# Editing a minibinder against a Mycolicibacterium SCP domain

The target is an SCP domain-containing protein from Mycolicibacterium.

Target sequence: MKTPIAAATAALAVVISAHPANADSNRLNSSVVQMVSIVQYKAGCRDKVRVHAQLQQAAQRHALNVRDDRALAGHIGSDGSTAQQRAAAAGYPGSVQETVAINPALAISSMELINMWYSHPEDLAVMRNCANTDIGVWSENSLDRTVVVAVYGSPPHDAASMPTGGGDSR

Starting binder: MEKEDMELHMKFARLILKNEEDAKKILKLYKEYIKESGSTNPSGDELESLFLKAVWKVLKESDEEEKKAQ

Computed backbone of the complex, before any changes:
Amino acid sequence: MKTPIAAATAALAVVISAHPANADSNRLNSSVVQMVSIVQYKAGCRDKVRVHAQLQQAAQRHALNVRDDRALAGHIGSDGSTAQQRAAAAGYPGSVQETVAINPALAISSMELINMWYSHPEDLAVMRNCANTDIGVWSENSLDRTVVVAVYGSPPHDAASMPTGGGDSR
Amino acid sequence: MEKEDMELHMKFARLILKNEEDAKKILKLYKEYIKESGSTNPSGDELESLFLKAVWKVLKESDEEEKKAQ
């Protein structure tokens, strides 16, 4: 569907909510960060999870992309970019992992979102990874689609990145 | 928050704690915090904050109890 005339009507609704959309995204961001912190604490992690602006920027880029390109549903952007490439383009020096949620509604509660990710083994593994001490969260919405992207960063310690098992992506 | 939101709170509590007793403690404490706030129509942000407060309290108490038993 390349010509969304109904999206023009949805764009009108989106424009009506445009100013509060950033406020709603900030509230969801804060809630998700707190809930990820709880997940990490239960997993045995004791380092703080901190908001990182470059990861927020990477999350925003992908959230917009997935919202506007209905063919996208995962981690690969319309330009073929990965979460790692998007984070690097934003200037983040560490390795990253990502969780993505698409809700076929105008909004999603932070509770719905976290329960969705917690119930999916791959997303749970990302949230429980104690090396992921940096996070950026961003949501975008239209009348019938809410996209939330969280990008989790492992900052470099004494080396640029830790070796992983033969090219696993995070 | 509606019944449907309380169901999600219990689902989260069960998933993260893997302990029905502690999950019930969280919901009981959450309801107490709502009453103590005195708000007649709390916002979604206020409710979320009170829920997360309850979750942290139970998690920290459980962790402290485990350390004492060791």
């Amino acid at each position: 569907m390349k010509t969304p005339i109904a999206a023009a009507t949805a764009a009108l609704a989106v424009v009506i909510s445009a100013h509060p959309a950033n406020a709603d995204s900030n509230r969801l961001n804060s809630s998700v960060v707190q809930m990820v912190s709880i997940v990490q604490y239960k997993a045995g992690c004791r380092d703080k999870v901190r908001v990182h602006a470059q990861l927020q920027q990477a999350a925003q880029r992908h959230a917009l992309n997935v919202r506007d390109d209905r063919a996208l549903a995962g981690h690969i952007g319309s330009d073929g970019s990965t979460a790692q490439q998007r984070a690097a383009a934003a200037g983040y020096p560490g390795s990253v992992q990502e969780t993505v949620a698409i809700n076929p509604a105008l909004a999603i509660s932070s509770m719905e979102l976290i329960n969705m990710w917690y119930s999916h083994p791959e997303d749970l593994a990302v949230m429980r990874n104690c090396a992921n001490t940096d996070i950026g969260v961003w949501s975008e919405n239209s009348l019938d689609r809410t996209v939330v992207v969280a990008v989790y960063g492992s900052p470099p310690h004494d080396a640029a990145s830790m070796p992983t098992g033969g090219g696993d992506s995070r | 928050m509606e019944k449907e939101d309380m169901e999600l709170h219990m689902k989260f509590a069960r998933l993260i704690l893997k302990n029905e007793e502690d999950a019930k403690k969280i919901l009981k404490l959450y309801k107490e915090y709502i009453k103590e706030s005195g708000s007649t129509n709390p916002s979604g942000d206020e409710l979320e904050s009170l829920f997360l407060k309850a979750v942290w309290k139970v998690l920290k108490e459980s962790d402290e109890e485990e350390k004492k038993a060791q």

All structures and binding changes described here are computed predictions, not experimental observations.

## Helices 1 and 3 of the binder

The first step, S49D, is predicted to leave the binder's affinity essentially unaltered. Ser49, on helix 3, has no steady contact with the target, whereas Asp49 forms a salt bridge with the target's Arg27. The charges are complementary, but that brings no clear benefit here, and the starting binder remains the parent sequence.

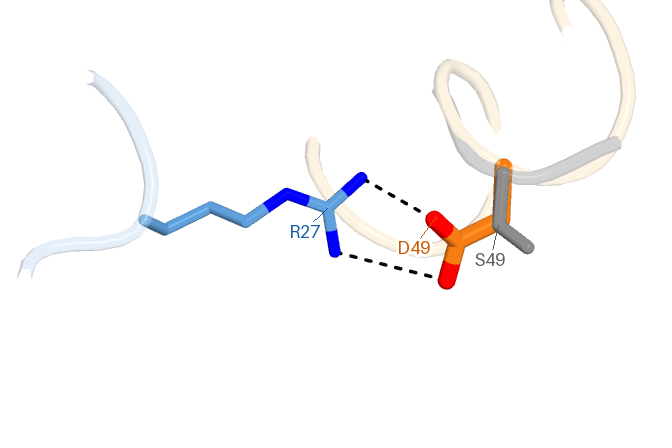
S49D beside the target's Arg27, with the old side chain in gray, the new one in orange and target residues in blue. Throughout, dashed lines are the polar contacts of just the one model drawn; some don't hold up in repeat predictions, and the text doesn't count them.

For the I16V variant, predicted binding persists about unchanged. Ile16, on helix 1, packs against the target's Ile38, Val39, Lys42 and Tyr118. Valine, shorter by a carbon, keeps Lys42 and Tyr118, while the binder's Leu17 gains a backbone hydrogen bond to Lys42. The edit is not kept.

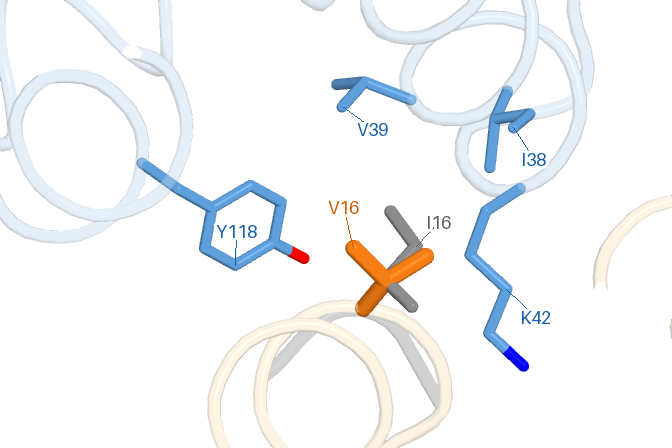
I16V with the target's Ile38, Val39, Lys42 and Tyr118.

D45M, placed in the parent sequence, leaves modelled binding about where it was. Asp45, on helix 3, both rests against the target's Arg27 and forms a salt bridge with it. Methionine preserves only the packing, which suggests that this charge pair contributes little. Asp45 stays.

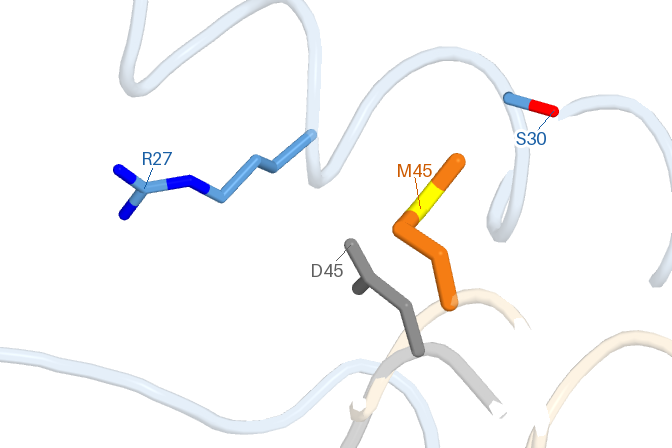
D45M near the target's Arg27 and Ser30.

My read on F12K is a large predicted loss in affinity. Phe12, on helix 1, lies against the target's Met111 and Ile114 and has a backbone hydrogen bond to Asn115. Lysine retains the packing partners but loses that bond, and the binder's Leu8 and Ile16 also give up contacts. A flexible, charged chain is probably a poor substitute for a ring on this hydrophobic surface, and the edit is dropped.

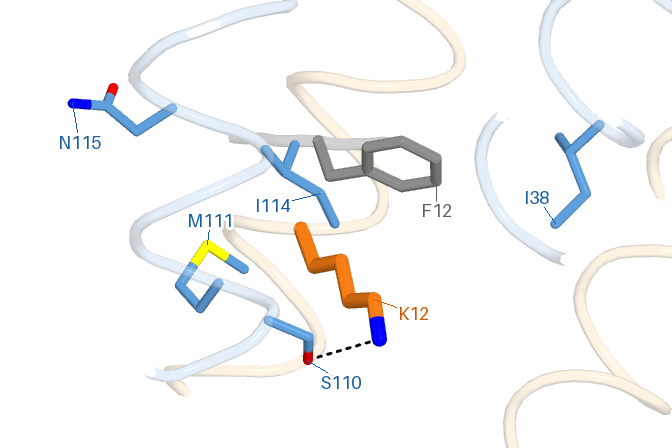
F12K among the target's Ile38, Ser110, Met111, Ile114 and Asn115.

Under the L15Q variant, interaction with the target is expected to be favoured. Leucine and glutamine at this helix 1 position both pack against the target's Tyr118 and share a backbone hydrogen bond with it, so the contacts do not explain the gain. An amide may simply suit the polar neighbourhood of the target's Asn115 and Ser119. This variant becomes the parent sequence.

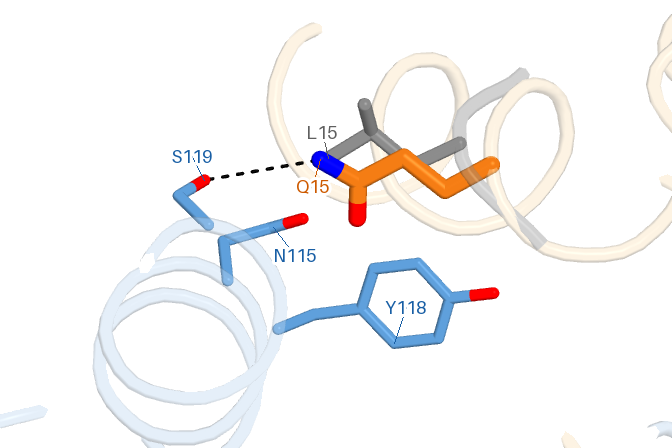
L15Q, with the old binder laid onto the new pose, beside the target's Asn115, Tyr118 and Ser119.

With F12W in place, the modelled binder engages the target about as well as the parent sequence does. In that parent, Phe12 reaches the target's Met35 and Ile38 as well as Met111 and Ile114. Tryptophan covers the same patch and adds Tyr118, though it lacks the backbone hydrogen bond to Asn115. There seems to be room for a larger ring but no reward, so Phe12 stays.

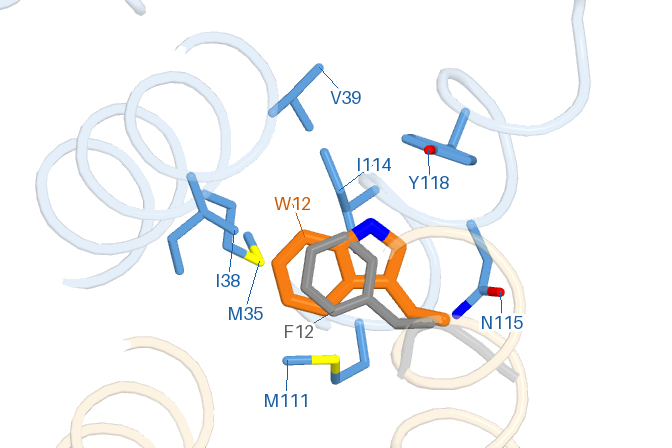
F12W among the target's Met35, Ile38, Val39, Met111, Ile114, Asn115 and Tyr118.

The D45K edit makes no appreciable difference to predicted affinity. Asp45 now only packs against the target's Arg27, and lysine makes no steady contact at all. The binder's Leu8 also leaves the target's Glu112. Since both methionine and a reversed charge are tolerated, position 45 appears to carry little of the interface. The parent sequence stands.

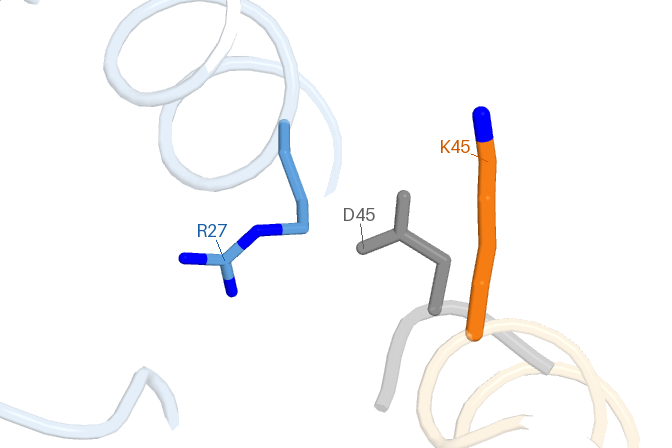
D45K near the target's Arg27.

For the F12L variant, predicted binding deteriorates sharply. Leucine touches the target's Met111 and Asn115 but misses Met35, Ile38 and Ile114, all of which phenylalanine reaches. As with lysine, the binder's Leu8 loses its backbone hydrogen bond to Asn115. Hydrophobicity alone seems insufficient: the variants at position 12 together point to a broad aromatic ring that spans the patch. The edit is discarded.

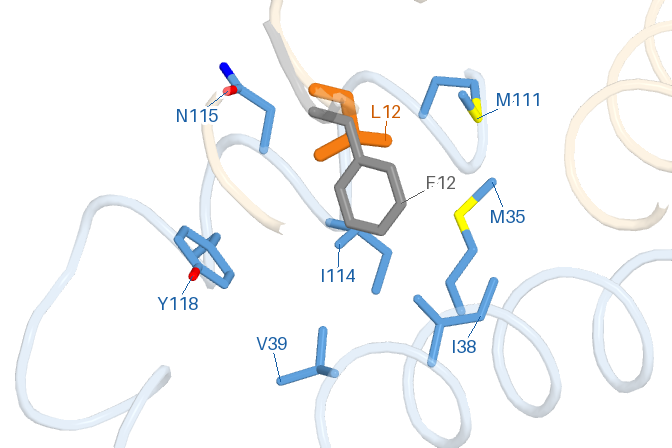
F12L among the target's Met35, Ile38, Val39, Met111, Ile114, Asn115 and Tyr118.

## Around the target's Tyr41, Tyr118 and Arg27

L59F, introduced into the parent sequence, shifts predicted binding very unfavourably. Leu59, on helix 3, sits against the target's Ile38 and Tyr41. Phenylalanine keeps Tyr41 but trades Ile38 for Lys42, and the binder's Ile16 loses touch with the target's Val39. The rigid ring may fit poorly enough to disturb both binder helices, so Leu59 is retained.

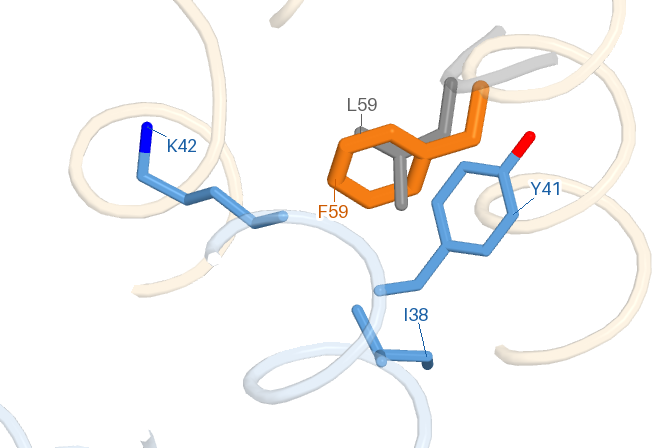
L59F with the target's Ile38, Tyr41 and Lys42.

Q15E reads as a probable loss in affinity. Glutamate keeps glutamine's packing and backbone hydrogen bond with the target's Tyr118, so the contacts again offer no explanation. One inference fits leucine, glutamine and glutamate alike: the site prefers a polar but neutral group, because a charge is costly to draw out of water without a partner. Gln15 stays.

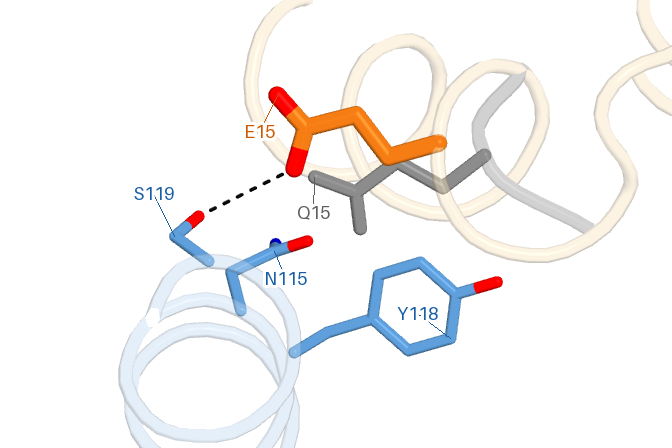
Q15E beside the target's Asn115, Tyr118 and Ser119.

Under S49D, now made alongside Gln15, interaction with the target is predicted to be favoured. As in the first step, an idle serine gives way to an aspartate that forms a salt bridge with the target's Arg27. That same bridge was neutral earlier, so its value may depend on the rest of the binder, although the contacts do not show how. The parent sequence now carries L15Q/S49D.

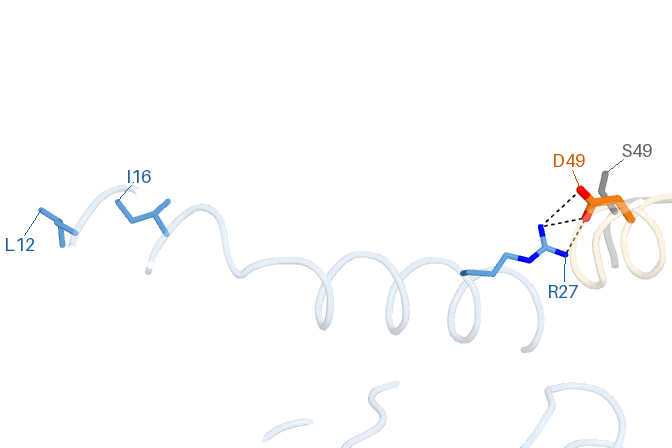
S49D with the target's Leu12, Ile16 and Arg27.

With K60Y in place, the target is predicted to be engaged less well than by the parent sequence. Lys60, on helix 3, only grazes the target's Tyr41, while tyrosine packs against it. The added contact does not account for the loss; perhaps this peripheral position is better served by a flexible, water-loving side chain. The edit is set aside.

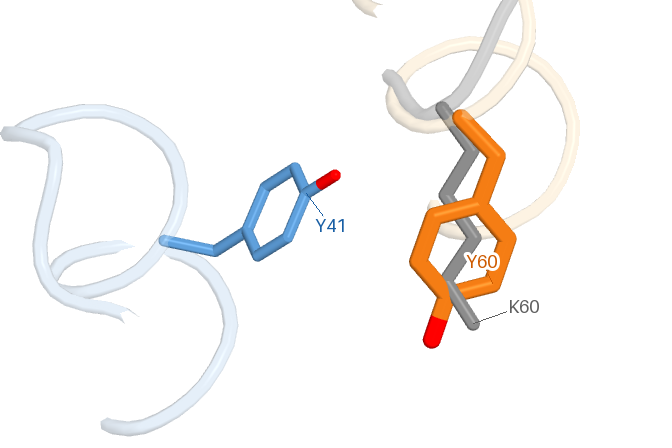
K60Y next to the target's Tyr41.

## The target's Met111 and the flanks of the site

The F51L edit lowers the binder's computed affinity. Phe51, on helix 3, packs against the target's Met111, and so does leucine. The difference probably lies in the quality of that contact, since an aromatic face offers methionine's sulfur and methyl group a broader, more polarizable surface. Phe51 is kept.

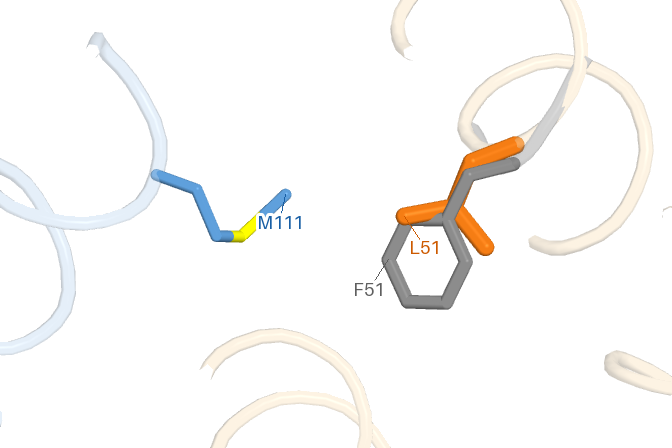
F51L beside the target's Met111.

For the F51E variant, modelled binding deteriorates greatly. Glutamate scarcely reaches the target's Met111, and the disruption extends to helix 1: the binder's Leu8 loses its backbone hydrogen bond to Asn115, and Ile16 leaves the target's Ile38 and Val39. A smaller hydrophobe is costly here and a charge far more so, suggesting that position 51 provides nonpolar cover and may help support helix 1. The edit is rejected.

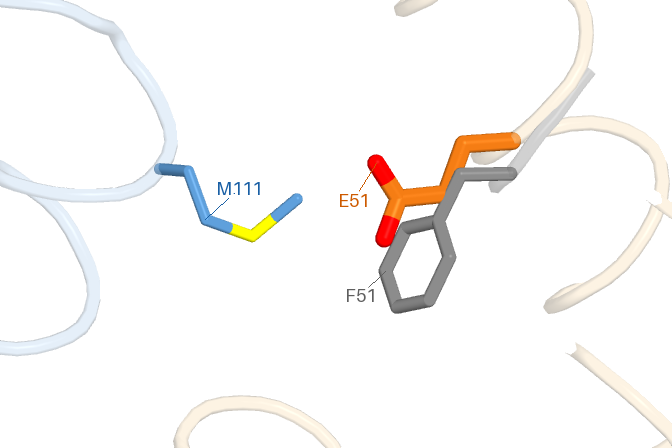
F51E beside the target's Met111.

Placing D49N in the parent sequence shifts predicted binding unfavourably. Asparagine resembles aspartate in shape but has no charge, so the salt bridge to the target's Arg27 gives way to a glancing contact with Gln34. The binder's Phe12, Ile16 and Asp63 also lose some packing. With both serine and asparagine faring worse in this background, the negative charge is probably what matters, and Asp49 stays.

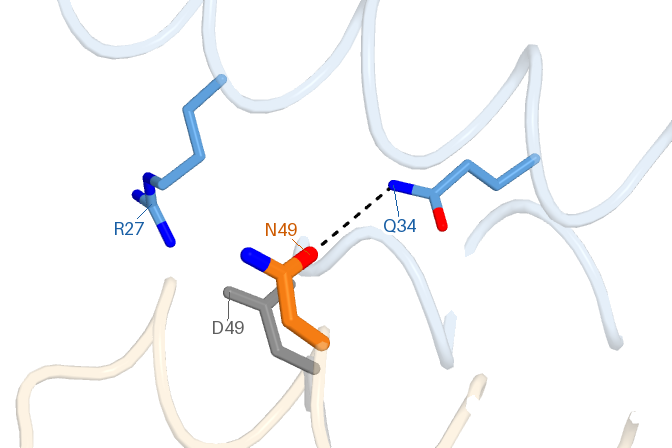
D49N with the target's Arg27 and Gln34.

My read on I16V, made with Gln15 and Asp49 present, is a probable gain in affinity. Valine gives up isoleucine's packing on the target's Ile38 and its backbone hydrogen bond to Lys42, but still lies against Val39, Lys42 and Tyr118. Next door, the binder's Gln15 gains a hydrogen bond to the target's Asn115. The smaller side chain may let helix 1 settle so that this bond forms, an option Leu15 could not offer when I16V was neutral. The edit is kept.

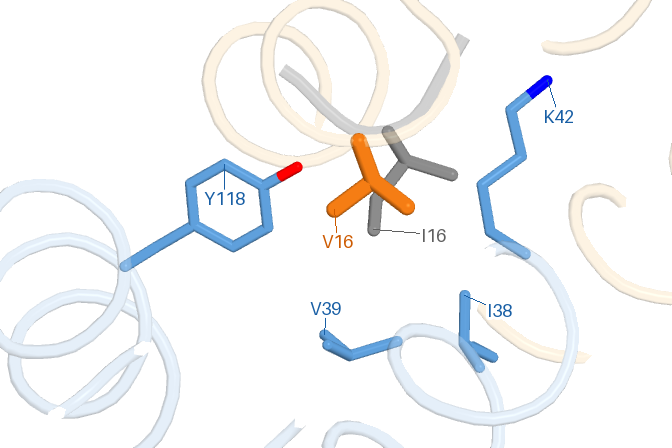
I16V with the target's Ile38, Val39, Lys42 and Tyr118.

## The whole interface

The best design carries L15Q/I16V/S49D. It is predicted to bind far better than the starting binder, and its interface is modelled with confidence.

Final binder: MEKEDMELHMKFARQVLKNEEDAKKILKLYKEYIKESGSTNPSGDELEDLFLKAVWKVLKESDEEEKKAQ

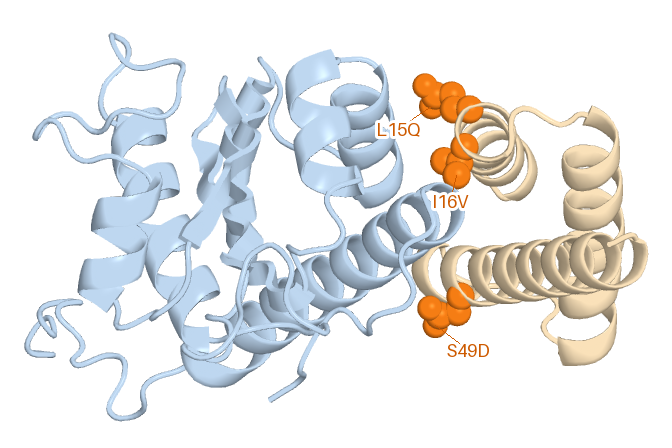
The final complex, with the target in pale blue, the binder in pale orange and the side chains that differ from the start as orange spheres.

The predictions favour aromatic cover for the target's hydrophobic patch. Binder position 12 needs phenylalanine or tryptophan across Met35, Ile38, Met111 and Ile114, and position 51 does best with phenylalanine against Met111. Aliphatic side chains are favoured at position 59, where leucine meets the target's Tyr41, and at position 16, where valine wins once Gln15 and Asp49 are present. The binder's Leu52, Val55, Trp56 and Asp63 also contact the target, but their importance is untested.

Among polar contacts, the predictions favour a neutral amide at binder position 15, facing the target's Asn115 and Tyr118, and a negative charge at position 49, facing Arg27. Position 45 is permissive. They argue against leucine or lysine at 12, leucine or glutamate at 51, glutamate at 15, asparagine at 49, and the aromatic rings tried at 59 and 60.